User: The target is large ribosomal subunit protein uL22, from Spirochaetota.

Target sequence: MPQIRKARKNREEMKMEARAESKFIIVSPKKVWRVTRELRGLTYKNAMEFLREITPKPARIMEKILKSAFFNAIQKDSNLTEDDVVIKTVFVTKGPNYKRMRPRAQGRADIIKKRTSHINVVLGKREEI

Starting minibinder: SIIKIIIDYLDDQIDDLEDVIEDKKEGYAIDDEELKPFAGYSIEENELMRSIFIRIRAILQAQ

This is the structural model for those sequences.
Amino acid sequence: MPQIRKARKNREEMKMEARAESKFIIVSPKKVWRVTRELRGLTYKNAMEFLREITPKPARIMEKILKSAFFNAIQKDSNLTEDDVVIKTVFVTKGPNYKRMRPRAQGRADIIKKRTSHINVVLGKREEI
Amino acid sequence: SIIKIIIDYLDDQIDDLEDVIEDKKEGYAIDDEELKPFAGYSIEENELMRSIFIRIRAILQAQ
């Protein structure tokens, strides 16, 4: 049996996962998907830097969710740094479309569609070497 | 790079135009702040804008 598996097995037994979920977020799933497809595998630090350079609304939403997940990670292991944590998965699904009435002049009302997303993130500890 | 920034902007505008076109075809008004620049045009004008942005993006991607 190759000896290389023993060291990894012990580290996996102490493996950290931290999660955050936000549902019913008013943002287009298409815009969120485009942002999230580049996050997988990045460290938390690099992911936050990436998000600062792209479209404001989806990026701000993802920043908040990632910060929540990172906070949960620190609660489990207070020695973690932003470079020690990586984005394992980001899972985005369509939420319901809300319909809103907007009052118009002369007593008329417009119907407006609001798109929503459900976003789930999983962070893990960076693998060594 | 500046080219990647412009392409990201065009991607966002193309997504907004697609939402505007879909919503107008379904009879909804356009009131989202991000979509408002396209609200005052016809569906046909929005389709043309989308096609132009797609063309510009393709030119930039060939760089």
């Amino acid at each position: 049996m190759p000896q290389i598996r023993k060291a990894r097995k012990n580290r996996e037994e102490m493996k950290m996962e931290a999660r955050a979920e936000s549902k019913f977020i008013i943002v287009s799933p298409k815009k969120v998907w485009r942002v999230t497809r580049e996050l997988r595998g990045l460290t938390y630090k690099n992911a936050m830097e990436f998000l600062r350079e792209i479209t404001p609304k989806p990026a701000r939403i993802m920043e908040k969710i990632l910060k929540s997940a990172f906070f949960n990670a620190i609660q489990k292991d207070s020695n973690l740094t932003e470079d020690d944590v990586v984005i394992k998965t980001v899972f985005v699904t369509k939420g319901p479309n809300y319909k809103r009435m907007r009052p118009r002049a002369q007593g008329r009302a417009d119907i407006i569609k609001k798109r929503t997303s459900h976003i789930n993130v999983v962070l893990g500890k960076r693998e060594e070497i | 790079s500046i080219i990647k920034i412009i392409i990201d902007y065009l991607d966002d505008q193309i997504d907004d135009l697609e939402d505007v076109i879909e919503d107008k075809k379904e009879g909804y008004a356009i009131d989202d702040e991000e979509l408002k620049p396209f609200a005052g045009y016809s569906i046909e004008e929005n389709e043309l804008m989308r096609s132009i942005f797609i063309r510009i993006r393709a030119i930039l991607q060939a760089q």

All structures and effects here come from comparing computed models, and none is measured.

The first step is D31L. The binder's loop residue D31 lies against target R102 and I112, forming a salt bridge with R102. Does this improve predicted binding?

Reply: No, it makes it far worse, and the model cannot place the binder reliably. Losing the charge pairing may contribute, but no new contacts can be trusted.

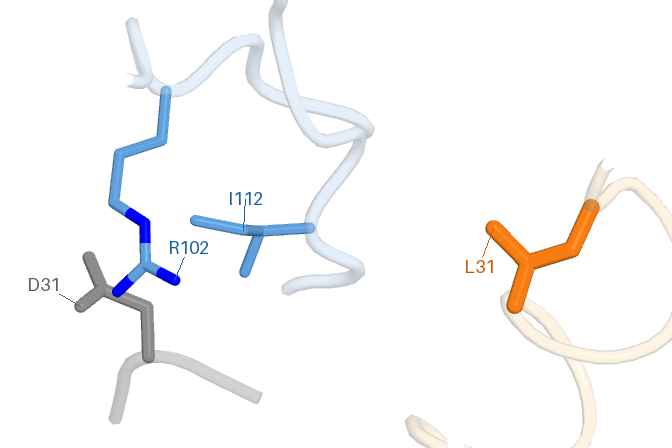
D31L laid onto the earlier pose beside target R102 and I112, with the old side chain gray, the new one orange and target residues blue. The close-ups each come from a single predicted structure, whose polar contacts are dashed; the text follows the consensus of the predictions, so the two can differ.

User: Say we put D31V at that same site. Predicted gain, loss or no real change?

Reply: Loss, though milder. Valine keeps the contact with target I112 but loses R102. Both hydrophobic replacements fare worse, suggesting that the charge matters, so D31 stays.

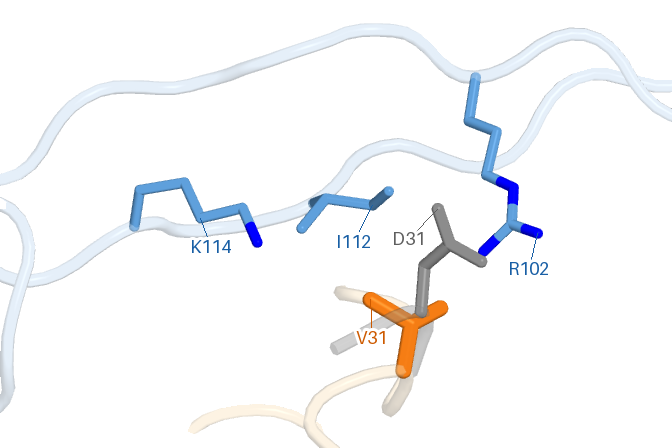
D31V with target R102, I112 and K114.

User: In the binder's first helix, D15 touches target K31 and pairs with R34. In its second, K36 sits near the like-charged target R102. True or false: D15I/K36R strengthens predicted binding.

Reply: True, and both mutations are carried forward. I15 rests against target K30 and K31, while R36 has no lasting target contact. Isoleucine may suit the lysines' hydrocarbon stems, or removing the repulsion may help; the effects cannot be separated.

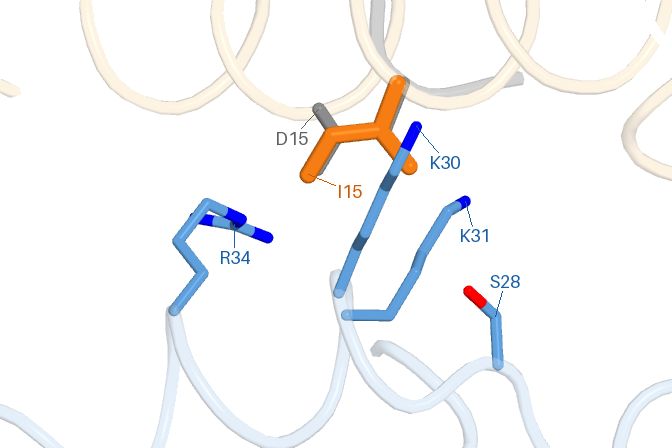
D15I with target S28, K30, K31 and R34.

User: Could I15W, replacing that isoleucine against target K30 and K31, boost affinity?

Reply: No, predicted binding falls sharply. Tryptophan touches target K30, W33 and R34, and binder D32 switches its salt bridge from target K114 to K31. The ring may be too bulky for the original fit.

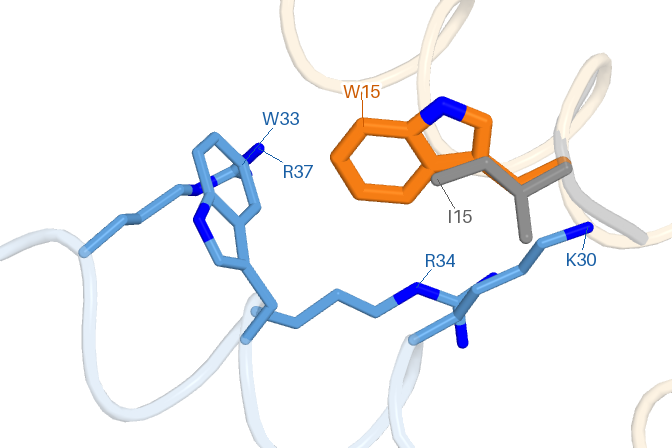
I15W with target K30, W33, R34 and R37, the old binder laid onto the new pose.

User: I15D/E26A changes the same isoleucine and binder E26, which pairs with target K113. Is this predicted to bind worse than the best design so far?

Reply: Yes, it is. D15 regains its salt bridge to target R34 but gives up the lysine packing, and A26 makes no stable contact. Either loss could be responsible.

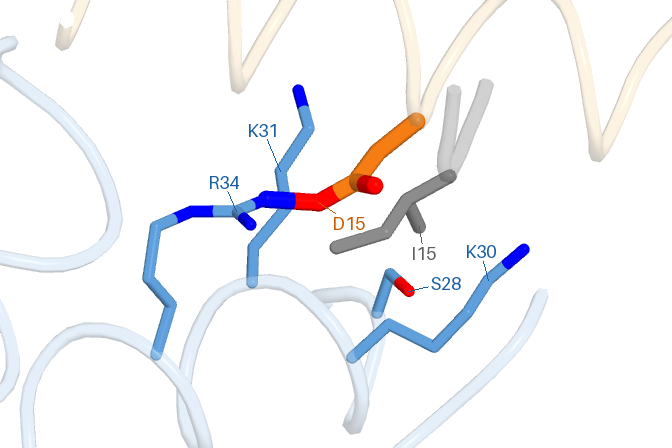
I15D with target S28, K30, K31 and R34.

User: Binder D8, in the first helix, only grazes target R34. What verdict would you give D8F?

Reply: Neutral; predicted binding is flat, so D8 stays. Phenylalanine reaches target R34, V35, F50 and I54, a largely hydrophobic patch. The contacts don't explain why this brings no gain.

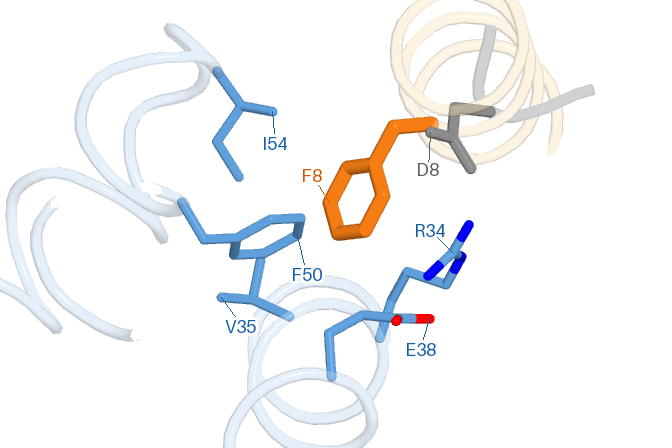
D8F with target R34, V35, E38, F50 and I54.

User: Binder K4, earlier in that helix, has no consistent target contact. Does K4H improve predicted binding?

Reply: No, it's roughly neutral and is not kept. Histidine doesn't engage the target either, which probably explains it.

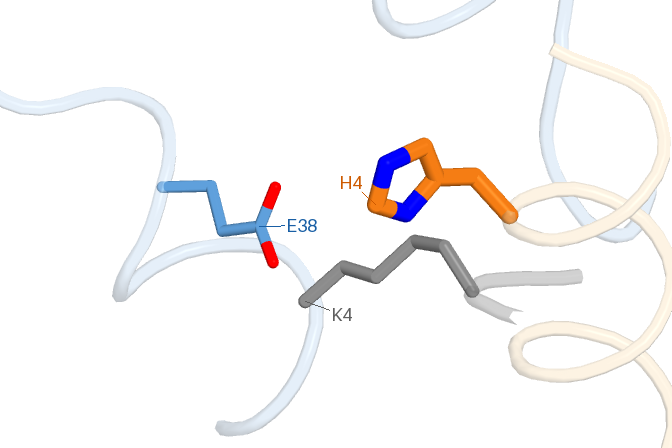
K4H with target E38.

User: Say we introduce D12I, where the binder's first-helix aspartate forms salt bridges with target K31 and R34. Predicted gain, loss or no real change?

Reply: Gain, and it is kept. I12 nestles against target K31, R34 and T55, while binder D11 picks up a salt bridge to R34. Isoleucine probably covers the stems of these basic residues while its neighbour takes over some charge pairing.

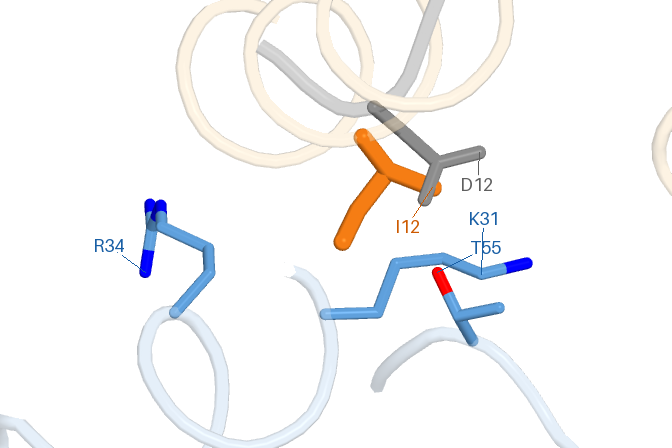
D12I with target K31, R34 and T55.

User: Binder E22, in the first helix, pairs with target K113 and R115, and loop residue D32 with target K114. True or false: E22Y/D32R strengthens predicted binding.

Reply: False; it gets much weaker. Y22 only skims those partners, and R32 sits near the positive target K31 and K57. Binder D31 and E34 also lose their salt bridges. Lost attraction and added repulsion probably combine, in unknown shares.

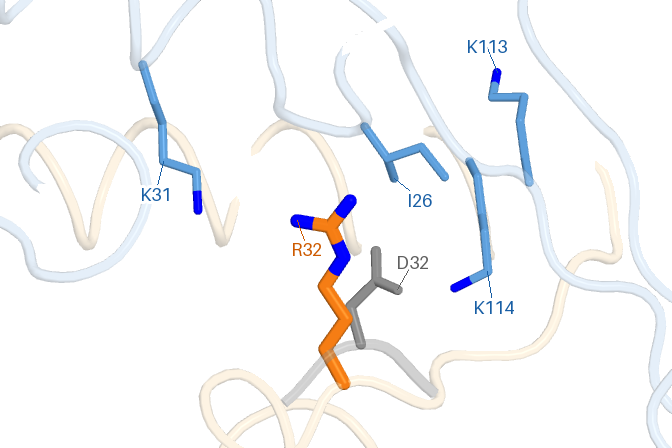
D32R with target I26, K31, K113 and K114.

User: The binder's loop residue Y28 lies against target K99, I111 and K113. Could Y28F boost affinity?

Reply: No, predicted binding stays level, and Y28 remains. Phenylalanine touches the same residues, so the hydroxyl appears dispensable.

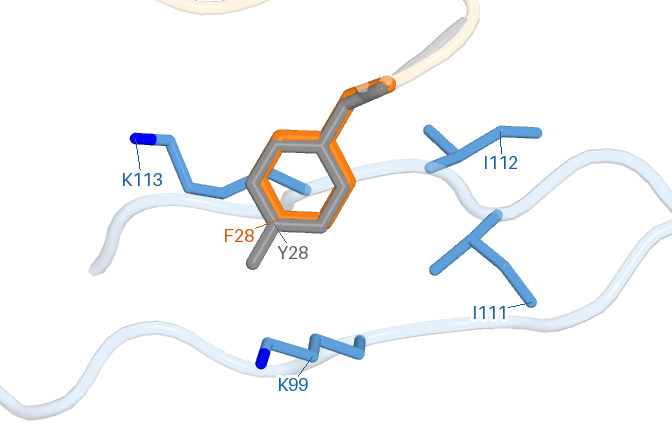
Y28F with target K99, I111, I112 and K113.

User: Binder D19, in the first helix, forms salt bridges with target K30 and R115. Is the binder predicted to be worse after D19Y?

Reply: Yes, far worse. Tyrosine lies against target S28, K30 and R115, but that packing apparently cannot replace a negative charge between basic residues.

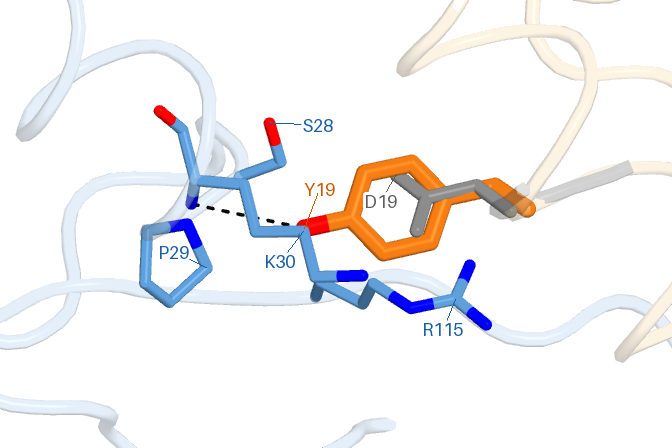
D19Y with target S28, P29, K30 and R115.

User: Binder I15 now touches target K30, K31 and R34, and its neighbour D16 pairs with K31. What verdict would you give I15L/D16F?

Reply: Unfavourable; predicted binding drops steeply and the binder shifts position. L15 contacts target K30 and W33, with a backbone hydrogen bond to K30, while F16 hardly reaches K31. The changed shape, the lost salt bridge or both could be at fault.

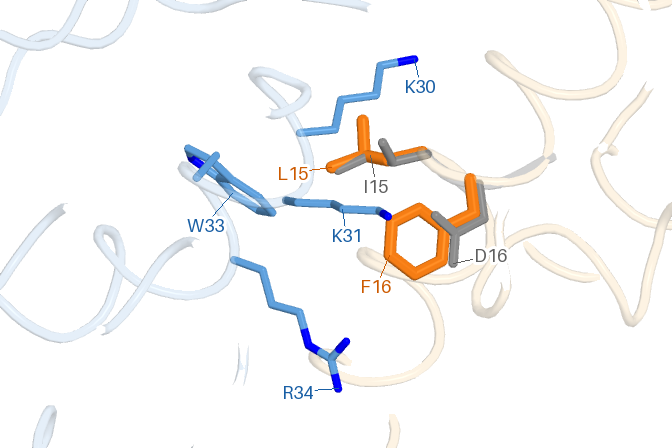
I15L/D16F with target K30, K31, W33 and R34, the old binder laid onto the new pose.

User: Binder D19 still pairs with target K30 and R115. Does D19E improve predicted binding?

Reply: Yes, and it joins the best design so far. E19 gives up the salt bridge to target K30, keeps R115 and hydrogen-bonds to S28. Unlike tyrosine, it preserves the charge, and its extra reach over aspartate may improve the geometry.

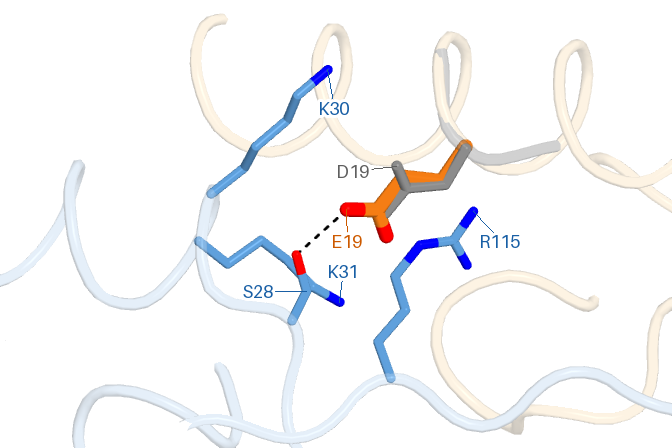
D19E with target S28, K30, K31 and R115.

User: Say we make E18T next door, where binder E18 pairs with target K30. Predicted gain, loss or no real change?

Reply: No real change, so E18 stays. Threonine only brushes target K30, and binder E22 loses its pairing with target K113. These salt bridges seem to add little here.

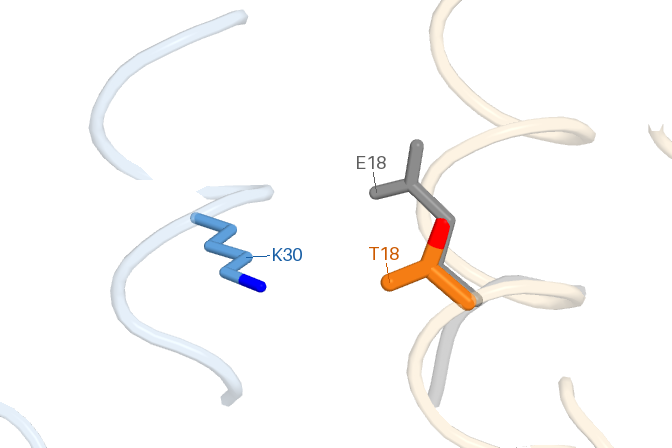
E18T with target K30.

User: Binder D8 now forms a salt bridge with target R34 and sits near the like-charged E38. True or false: D8F strengthens predicted binding in this background.

Reply: True, and it is kept. F8 settles against target R34, V35, I54 and P56, while binder Y9 gains hydrogen bonds to target T55 and touches P56. Binder D32 loses target K114. D12I and D19E, added since the earlier neutral result, may position the helix so that F8 and Y9 engage together.

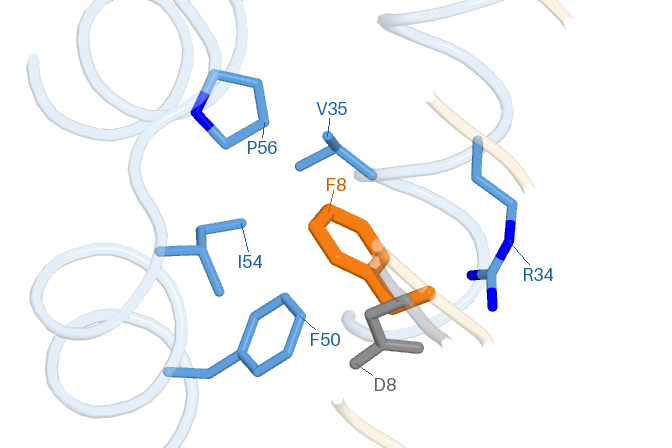
D8F with target R34, V35, F50, I54 and P56.

User: The binder's loop residue A29 touches target D110 and makes a backbone-to-backbone hydrogen bond with I111. Could A29L boost affinity?

Reply: No, predicted binding holds steady, and A29 stays. Leucine keeps those contacts and adds target I112, but binder D31 no longer packs against target R102. The changes may cancel.

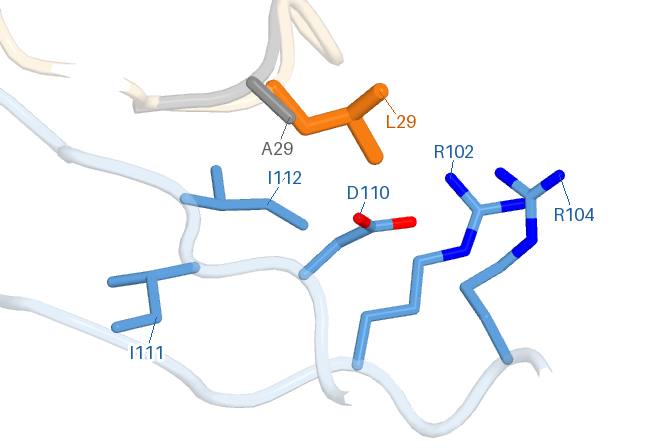
A29L with target R102, R104, D110, I111 and I112.

User: Binder D16 rests against target K31 and forms a salt bridge with it. Is the binder predicted to be worse after D16K?

Reply: Yes, so D16 stays. K16 scarcely meets target K31, and binder I12 loses contact with target K31 and P56. Reversing the charge probably loosens the nearby packing.

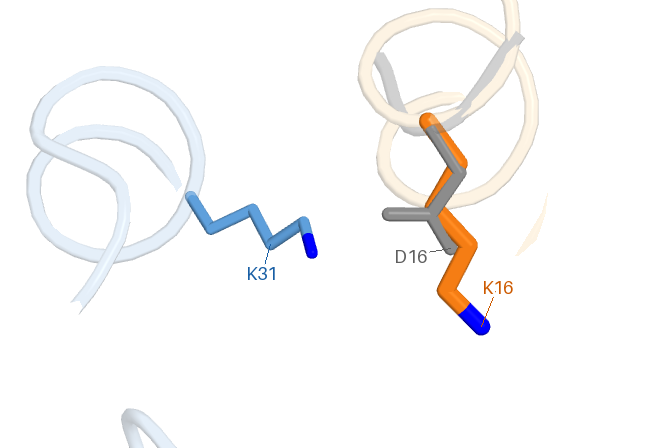
D16K with target K31.

User: Binder D11 lies against target R34 and pairs with its charge. What verdict would you give D11S?

Reply: Neutral; predicted binding is flat, and D11 remains. Serine still touches target R34, so the salt bridge seems optional in this design.

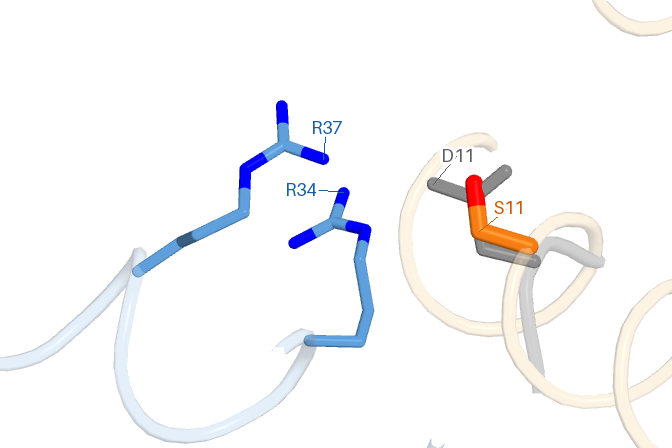
D11S with target R34 and R37.

User: Which design is best overall, and what does this target want?

Reply: The best carries D8F/D12I/D15I/D19E/K36R. It has a confidently modelled interface and is predicted to bind far better than the start.

Final sequence: SIIKIIIFYLDIQIIDLEEVIEDKKEGYAIDDEELRPFAGYSIEENELMRSIFIRIRAILQAQ

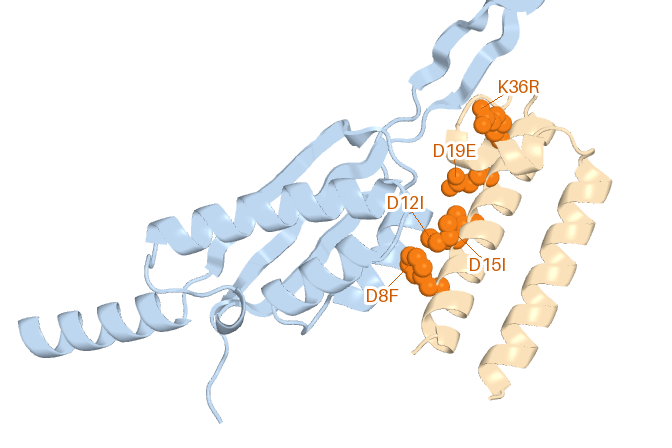
The final complex, with the target pale blue, the binder pale orange and side chains that differ from the start as orange spheres.

The predictions favor a hydrophobic stripe along the binder's first helix, with acidic residues matching the basic surface beyond it. The stripe has phenylalanine at 8, helpful only in the later background, and isoleucines at 12 and 15, though I15's benefit was never isolated. It covers target V35, I54, P56 and probably the stems of K30, K31 and R34, with binder Y9 bonding to target T55.

Negative charge is favored at binder 16 for target K31, at 19 for R115, preferably as glutamate, and at 31 for R102. Binder E22, D23 and E26 face target K113 or R115, but their individual worth is untested. In the loop, either aromatic tried at binder 28 serves, and the backbone at 29 bonds to target I111. Binder positions 4, 11, 18 and 29 tolerate the mutations tried.

The predictions argue against tryptophan at binder 15, tyrosine at 19, leucine or valine at 31, and positive charge facing target K31.